The starting design was a 90-residue minibinder set against a stress responsive A/B barrel domain protein from Verrucomicrobiota. The target sequence may represent one domain of that protein.

Target: MLYHCVYFWLKPELTAEQRAEFRRGVETLKGIKSAAQVAVGVPAKTTPRPVIDASYDVALVVVCADVAAEAAYQVDPLHLAFVANFKTYWTRVQIYDSE

Starting design: RRRFAEIFGFDEEFLRLAARAYFRLYGRPMTLRDFREFMAALYALMISFMDDEEERREIKREFRRLFRKYRVSYYDEETFLEIMRDLFGY

This is the structural model for those sequences.
């Protein structure tokens, strides 16, 4: 299994409506068939610790069978549309791919 | 076109991996409808990075050229990759 973990930092000037719009956009990625699982979240309200980076706004976790399935995820029309619609909403994206 | 592919990591090796995974997952060639859906999404993404009207017109002409050139009822993995190489200039 490949774990494709993505963290978004959104533009601070986005309105609450725009942030909700972004969140709904990320949720559409759950329709991508090449992914075994797609989860979307925000920083959890766990006890703060120095090793916890809670500075991001939205987390996306994609579980794929392998590198090839993740490549198919990347080119899926839903993913292409997400990037086209929302790339201007974030200031930073950080990705960790593991298996 | 090549610059766009590089920005998104859509090089030939990546597209080959993605295509193989897609065709293995679906177990059949793309229909024209499947291909049109993919190409529309790709077009929208490419346009979203273009500020210059002339660049947008050029991309539109290239997509029209590709649909004229590759007029088939089904798009297998080999045909799909051939079209991507033609589009991105590999």
């Amino acid at each position: 299994m490949l774990y494709h973990c993505v963290y978004f930092w959104l533009k601070p000037e986005l309105t609450a409506e725009q942030r909700a719009e972004f969140r709904r956009g990320v949720e559409t990625l759950k329709g991508i068939k090449s992914a075994a699982q797609v989860a979307v979240g925000v920083p959890a309200k766990t006890t703060p610790r120095p090793v916890i980076d809670a500075s991001y706004d939205v987390a996306l976790v994609v579980v794929c069978a392998d590198v090839a399935a993740e490549a198919a995820y990347q080119v899926d029309p839903l993913h292409l549309a997400f990037v086209a619609n929302f790339k201007t909403y974030w200031t930073r994206v950080q990705i960790y791919d593991s298996e | 076109r090549r610059r766009f592919a590089e920005i998104f990591g859509f090089d030939e090796e990546f597209l080959r991996l993605a295509a193989r995974a897609y065709f293995r997952l679906y177990g059949r060639p793309m229909t024209l409808r499947d291909f049109r859906e993919f190409m529309a999404a790709l077009y929208a993404l490419m346009i979203s990075f273009m500020d210059d009207e002339e660049e947008r017109r050029e991309i539109k002409r290239e997509f029209r050229r590709l649909f004229r050139k590759y007029r088939v009822s089904y798009y297998d993995e080999e045909t799909f990759l051939e079209i991507m190489r033609d589009l991105f200039g590999y």

The binder lay across a largely helical, nonpolar surface. Its helix 2 covered target A68, A71, Q74 and V75 and reached the loop at K33 and S34, while helix 3 ran from target V75 and P77 past L80 to K87. Binder F8 in helix 1 and F10 in the following loop added contacts to the same surface.

All structures and outcomes described here were computed from models of the interface, and none was measured. Each candidate was made from the template, meaning the best design up to that point, and compared with it.

## Candidate 1: A18V

Binder A18, in helix 2, rested against target A71 and V75. The thing to know about A18V is that it weakened the predicted interaction. Valine reached the same residues, so its extra methyl groups probably crowded a space that alanine already filled.

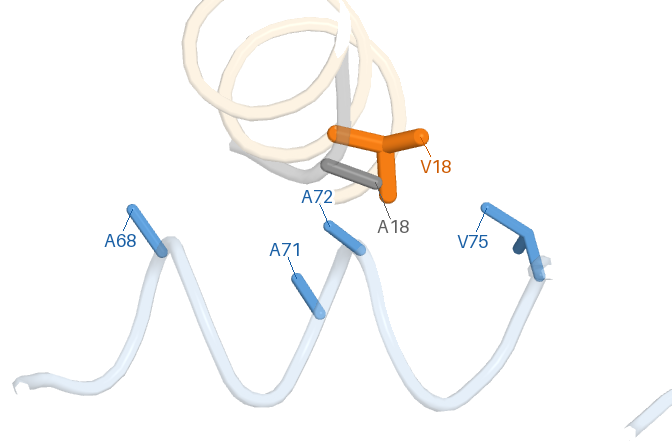
A18V beside target A68, A71, A72 and V75, with the old side chain gray, the new one orange and the target residues blue. These views use one predicted model apiece and draw its polar contacts as dashes; the text goes by what most predictions agree on, which may be fewer bonds.

## Candidate 2: A21T

One turn along helix 2, binder A21 touched target A68. Put simply, A21T made the binder stick far less tightly in the prediction. No reliable bound arrangement emerged. Threonine is larger, polar and branched near the backbone, any of which might have hindered a close approach between helices.

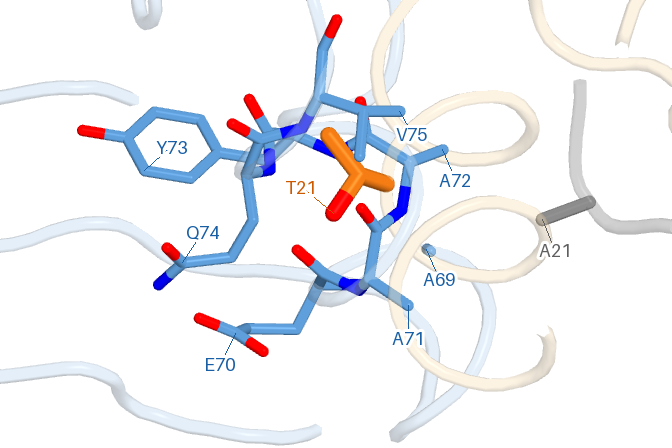
A21T laid onto the template's pose, with target residues A69 through V75.

## Candidate 3: F14Y

The ring of binder F14, in helix 2, lay against target A71, Q74 and V75. Against the target, the F14Y form was predicted to perform far worse than the template. Tyrosine kept A71 and Q74 but lost V75, suggesting that accommodating the hydroxyl drew the ring off that nonpolar side chain.

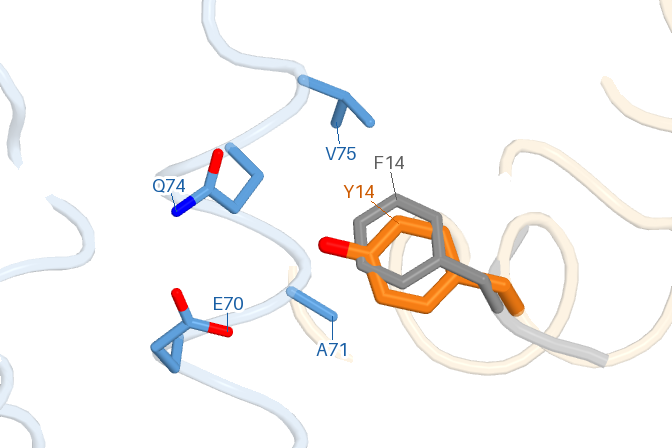
F14Y with target E70, A71, Q74 and V75.

## Candidate 4: L45A

Binder L45, in helix 3, spanned target L80, V83 and A84. With L45A in place, the modelled binder appeared to underperform the template. Alanine reached only L80. New packing of binder S48 against target K87 and binder F49 against target V83 apparently did not make up for the surface leucine had covered.

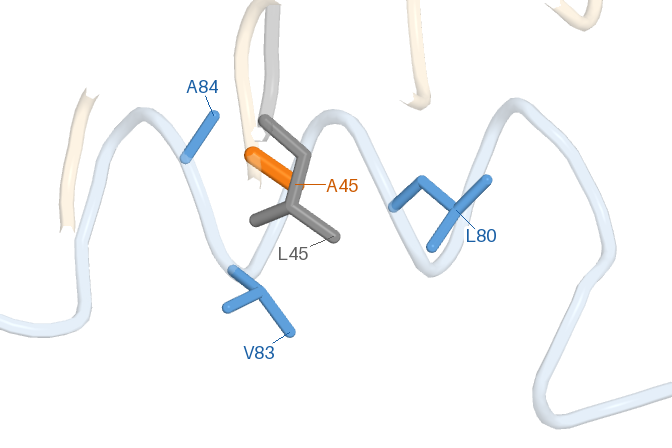
L45A with target L80, V83 and A84.

## Candidate 5: A18L/L25I/L42A

In helix 2, binder A18 met target A71 and V75, and L25 met K33 and S34. In helix 3, L42 touched target L80. Once A18L/L25I/L42A was introduced, the design became a much weaker predicted binder and could not be placed with confidence. Crowding at position 18 would agree with A18V, but the other substitutions may also have contributed.

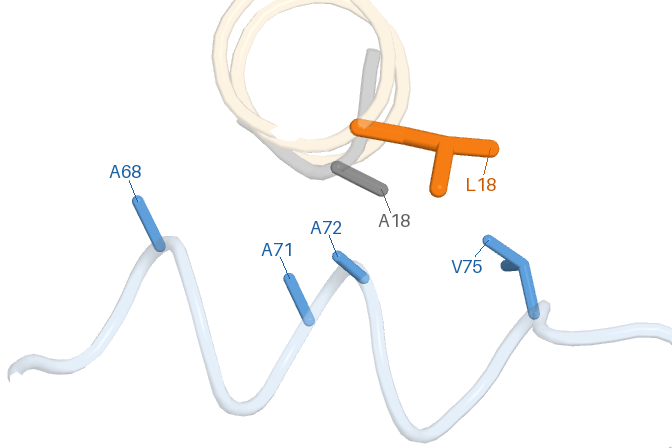
A18L laid onto the template's pose, with target A68, A71, A72 and V75.

## Candidate 6: Y22F/A41I/F49I

Binder Y22 in helix 2 grazed target A72. In helix 3, A41 sat against target P77 and L80, and F49 against K87. The Y22F/A41I/F49I form was predicted to grip the target far less tightly. Its placement was too uncertain to read contacts from, and the loss could not be assigned to any one substitution.

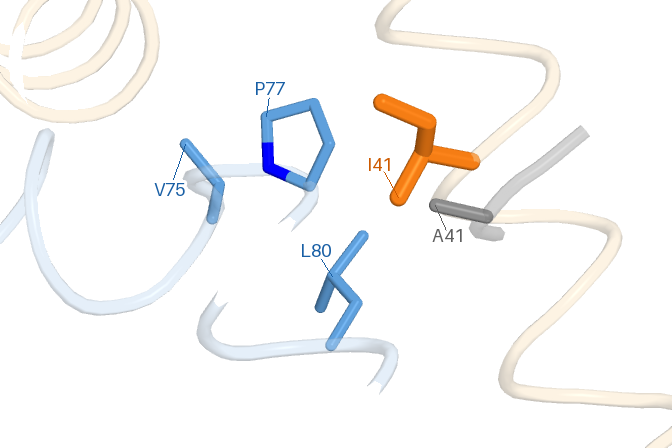
A41I laid onto the template's pose, with target V75, P77 and L80.

## Candidate 7: L15Y

Binder L15, in helix 2, only just reached target V75. The thing to know about L15Y is that it greatly weakened the computed interaction. The model gave no dependable pose to explain this. One possibility is that tyrosine put its hydroxyl in nonpolar surroundings without a hydrogen-bond partner.

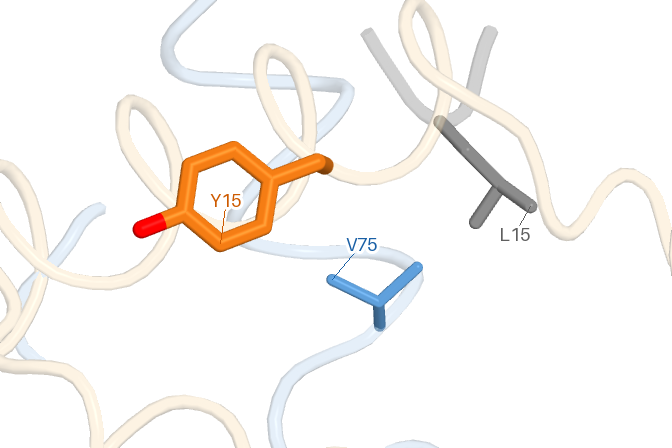
L15Y laid onto the template's pose, with target V75.

## Candidate 8: A18Y/A41L

Binder A18 faced target A71 and V75, while binder A41 faced P77 and L80. Put simply, A18Y/A41L was expected to make the binder stick far less tightly. No convincing complex formed in the model. Large side chains in place of these alanines may have held the helices off the target, though their separate effects were unknown.

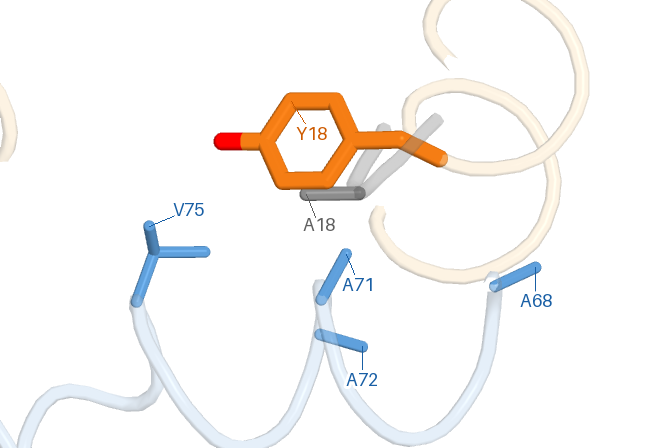
A18Y with target A68, A71, A72 and V75.

## Candidate 9: Y26F

Binder Y26, in helix 2, leaned on target K33. Against the target, the Y26F form performed about on a par with the template in the prediction and was not kept. Phenylalanine made no consistent contact, which suggested that the hydroxyl and the contact with K33 had contributed little.

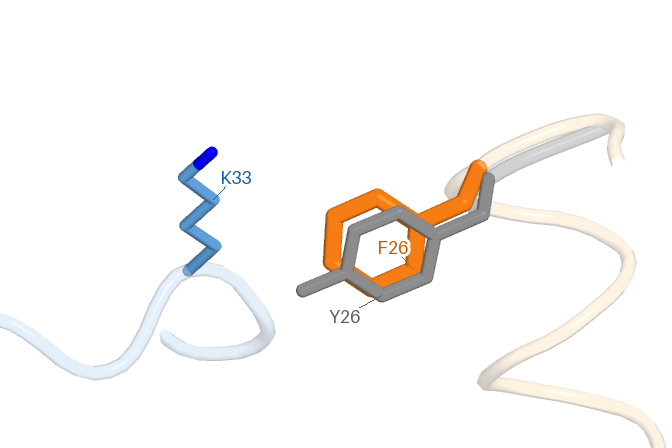
Y26F with target K33.

## Candidate 10: F8M

Binder F8, in helix 1, touched target V83. With F8M in place, the modelled binder appeared to outbind the template, and it became the new template. Methionine had no persistent contact with the target here, so the contacts did not explain the gain.

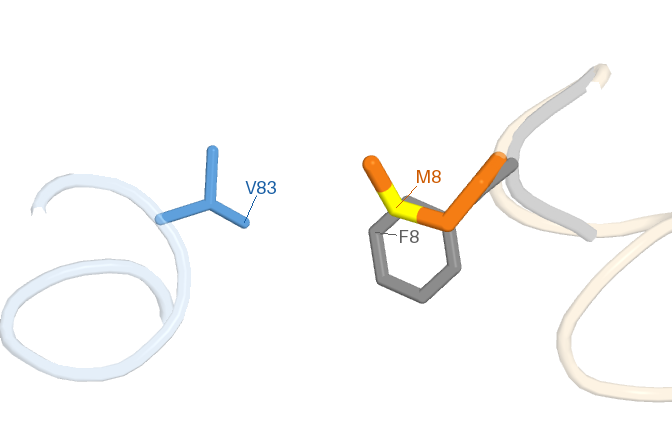
F8M with target V83.

## Candidate 11: A5L/F14K/A21G

Binder A5 in helix 1 had no regular target partner, F14 lay against target A71, Q74 and V75, and A21 touched target A68. Once A5L/F14K/A21G was introduced, the design became a tighter predicted binder, and all three substitutions were carried forward.

Binder K14 gave up V75 but formed a salt bridge with target E70 and still packed against A71 and Q74. Lysine can do both because its charge sits at the end of a hydrocarbon chain. G21 brushed target A68, A69 and A72, while L5 found no lasting partner. Elsewhere, binder M8 gained target V83 and binder Y26 lost K33. The charge pair and the extra room at position 21 were plausible contributors, but neither was tested alone here.

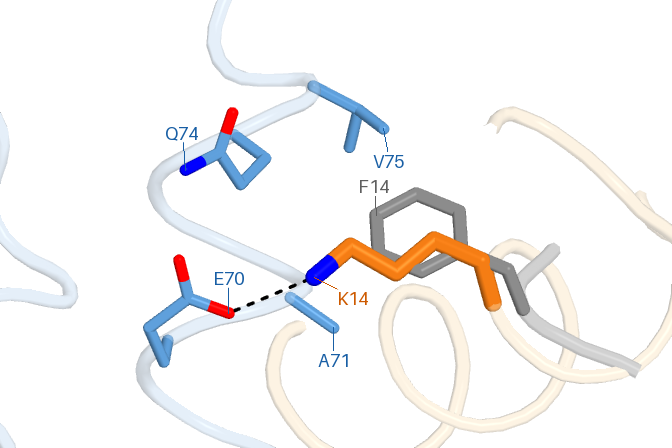
F14K with target E70, A71, Q74 and V75.

## Candidate 12: A41T

Binder A41 sat against target P77 and L80. The A41T form gripped the target far less tightly in the model. Threonine kept those contacts and added target A81, but binder E37 came away from P77. Together with the earlier candidates carrying isoleucine or leucine here, this suggested a space with little room for more than a methyl group.

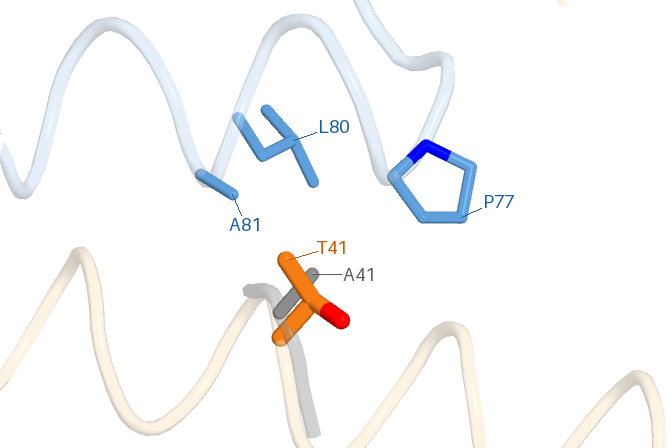
A41T with target P77, L80 and A81.

## Candidate 13: L42H/F49I

In helix 3 of the template, L42 lightly touched target L80 and F49 lay against target K87. The thing to know about L42H/F49I is that it greatly weakened the predicted interaction.

The binder shifted, with H42 against target P77, I49 skimming A84 and Y22 meeting V75. Binder F10 lost target L80, and K14 lost both A71 and its salt bridge to E70. Either a polar ring near the nonpolar patch or the removal of the ring beside K87 could have caused the move.

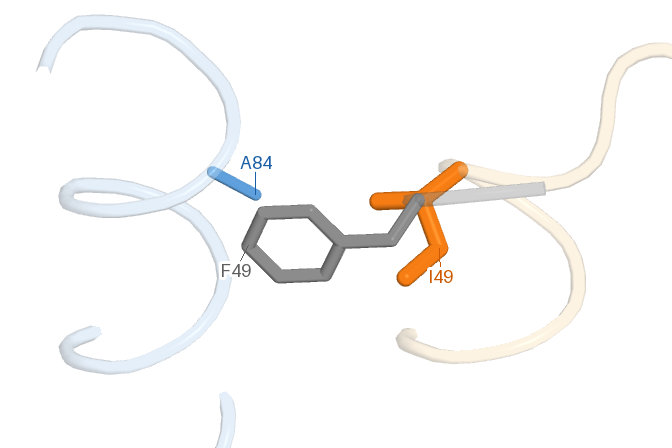
F49I with target A84, the template binder laid onto the candidate's pose.

## Candidate 14: G21A/F49Y

Binder G21 skimmed target A68, A69 and A72, and F49 rested on target K87. Put simply, G21A/F49Y made the modelled binder stick far less tightly. A21 met target A68, Y49 kept K87 and F38 gained P77. However, binder M8 lost V83, F10 lost L80, and R24 lost a salt bridge to target D66. The added methyl or hydroxyl may have disturbed how the binder seated, but their effects were not separated.

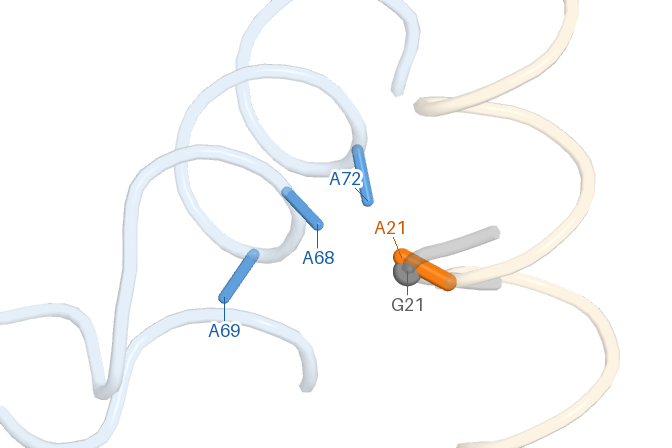
G21A with target A68, A69 and A72.

## Candidate 15: F10Y/L25V/E37N

Binder F10 reached from its loop to target Q74, V75 and L80. L25 touched target K33 and S34, and E37 in helix 3 touched P77. Against the target, the F10Y/L25V/E37N form was computed to perform far worse than the template.

Y10 kept only V75, V25 kept its loop partners, and N37 hardly reached P77. Binder M8 lost target V83, and K14 lost E70 and A71, although binder L17, Y26 and F38 gained A71, K33 and P77 respectively. A hydroxyl at position 10 may have suited the nonpolar patch poorly, but it was not tested alone.

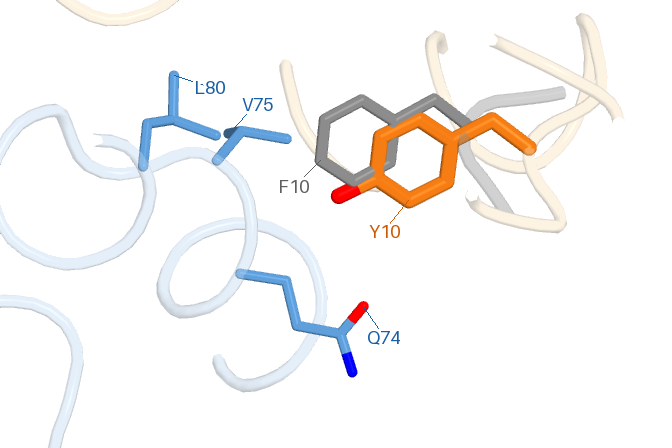
F10Y with target Q74, V75 and L80.

## Candidate 16: K14M

Binder K14 paired with target E70 and lay against A71 and Q74. With K14M in place, the binder appeared to roughly match the template in predicted binding, and lysine stayed. Methionine touched Q74 and V75, so nonpolar packing probably made up for the lost salt bridge.

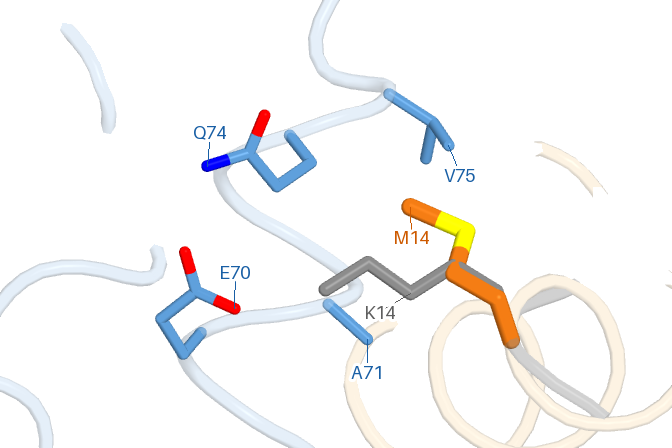
K14M with target E70, A71, Q74 and V75.

## Candidate 17: E37I/A41I/A44L

Along helix 3, binder E37 touched target P77, A41 met P77 and L80, and A44 grazed A84. Once E37I/A41I/A44L was introduced, the design became a much weaker binder in the prediction. Neither I37 nor L44 held a target contact, while I41 added A81, as threonine had. Binder Y26, F38 and L42 gained target K33, P77 and L80 respectively. Crowding at position 41 would fit A41T, though it was not isolated here.

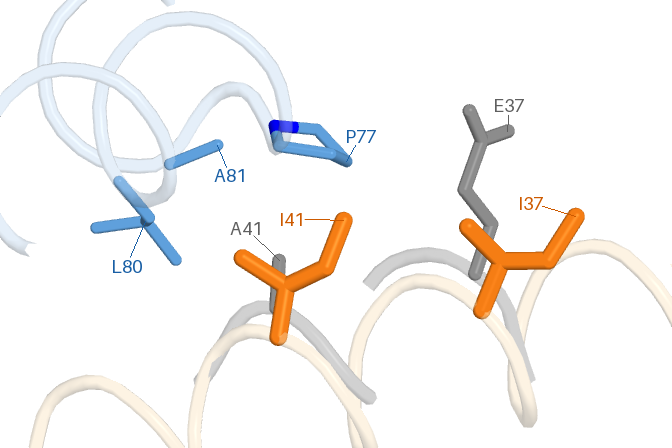
A41I and E37I with target P77, L80 and A81.

## Candidate 18: L15F/Y22F

In helix 2, binder L15 and Y22 made only glancing contact with target V75 and A72 respectively. The L15F/Y22F form was predicted to grip the target more tightly and became the template. F15 now packed against V75, F22 still grazed A72, and binder E37 lost P77. A ring without tyrosine's hydroxyl may have suited position 15, which would also fit L15Y, but the gain belonged to the pair.

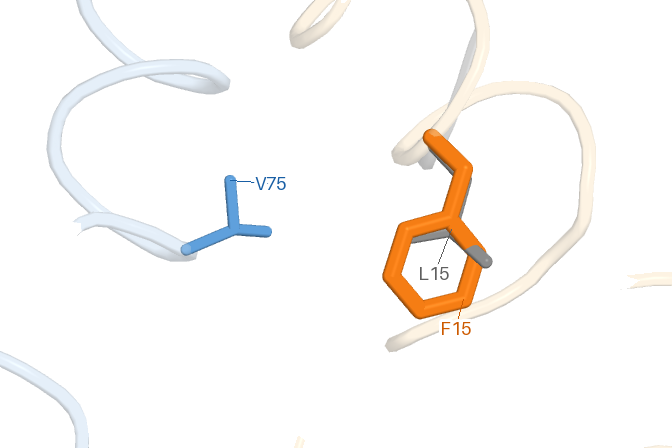
L15F with target V75.

## Candidate 19: R28G/R33A/L45A

Binder R28, in a loop, and R33, in helix 3, had no stable target contacts, whereas L45 covered target L80, V83 and A84. The thing to know about R28G/R33A/L45A is that it greatly weakened the modelled interaction.

G28 and A33 made no lasting contact either, and A45 again reached only L80. Binder F22 gained packing against target A72 and V75, and L42 against L80. Shortening L45 probably accounted for some of the loss, as in candidate 4, and the arginine substitutions may have acted through the binder's fold or charge.

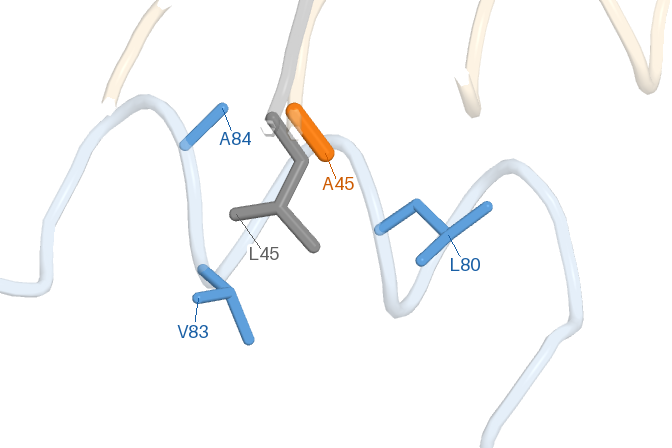
L45A with target L80, V83 and A84.

## The final design

The best design overall was candidate 18, which carried A5L/F8M/F14K/L15F/A21G/Y22F. Its predicted binding was far better than that of the starting design, and its interface was modelled with confidence.

Final design: RRRFLEIMGFDEEKFRLAARGFFRLYGRPMTLRDFREFMAALYALMISFMDDEEERREIKREFRRLFRKYRVSYYDEETFLEIMRDLFGY

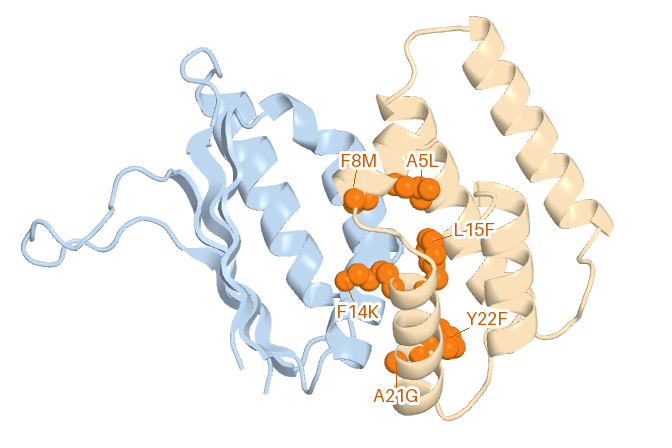
The whole final complex, with the target pale blue, the binder pale orange and the side chains that differ from the start as orange spheres.

## What the predictions favored

The predictions favored nonpolar side chains over target V75, L80 and V83, supplied by binder M8, F10, F15, F38 and L45. Shortening L45 to alanine was unfavorable. Between these larger residues, small ones did best: alanine at binder 18 against target A71 and V75, alanine at 41 against P77 and L80, and glycine at 21, although glycine was never tested alone.

Around this center, binder K14 and R24 formed salt bridges with target E70 and D66, though methionine served about as well at 14. Binder L17 covered target V67 and A68, and L25 met the K33 and S34 loop. In helix 3, S48 touched target A84 and made a backbone hydrogen bond to K87, against which F49 also lay.

The main thing to avoid was extra bulk at binder 18, 21 or 41, even when it added contacts. New tyrosines at the interface also went with much weaker predicted binding, alone at 14 and 15 and in combinations at 10, 18 and 49.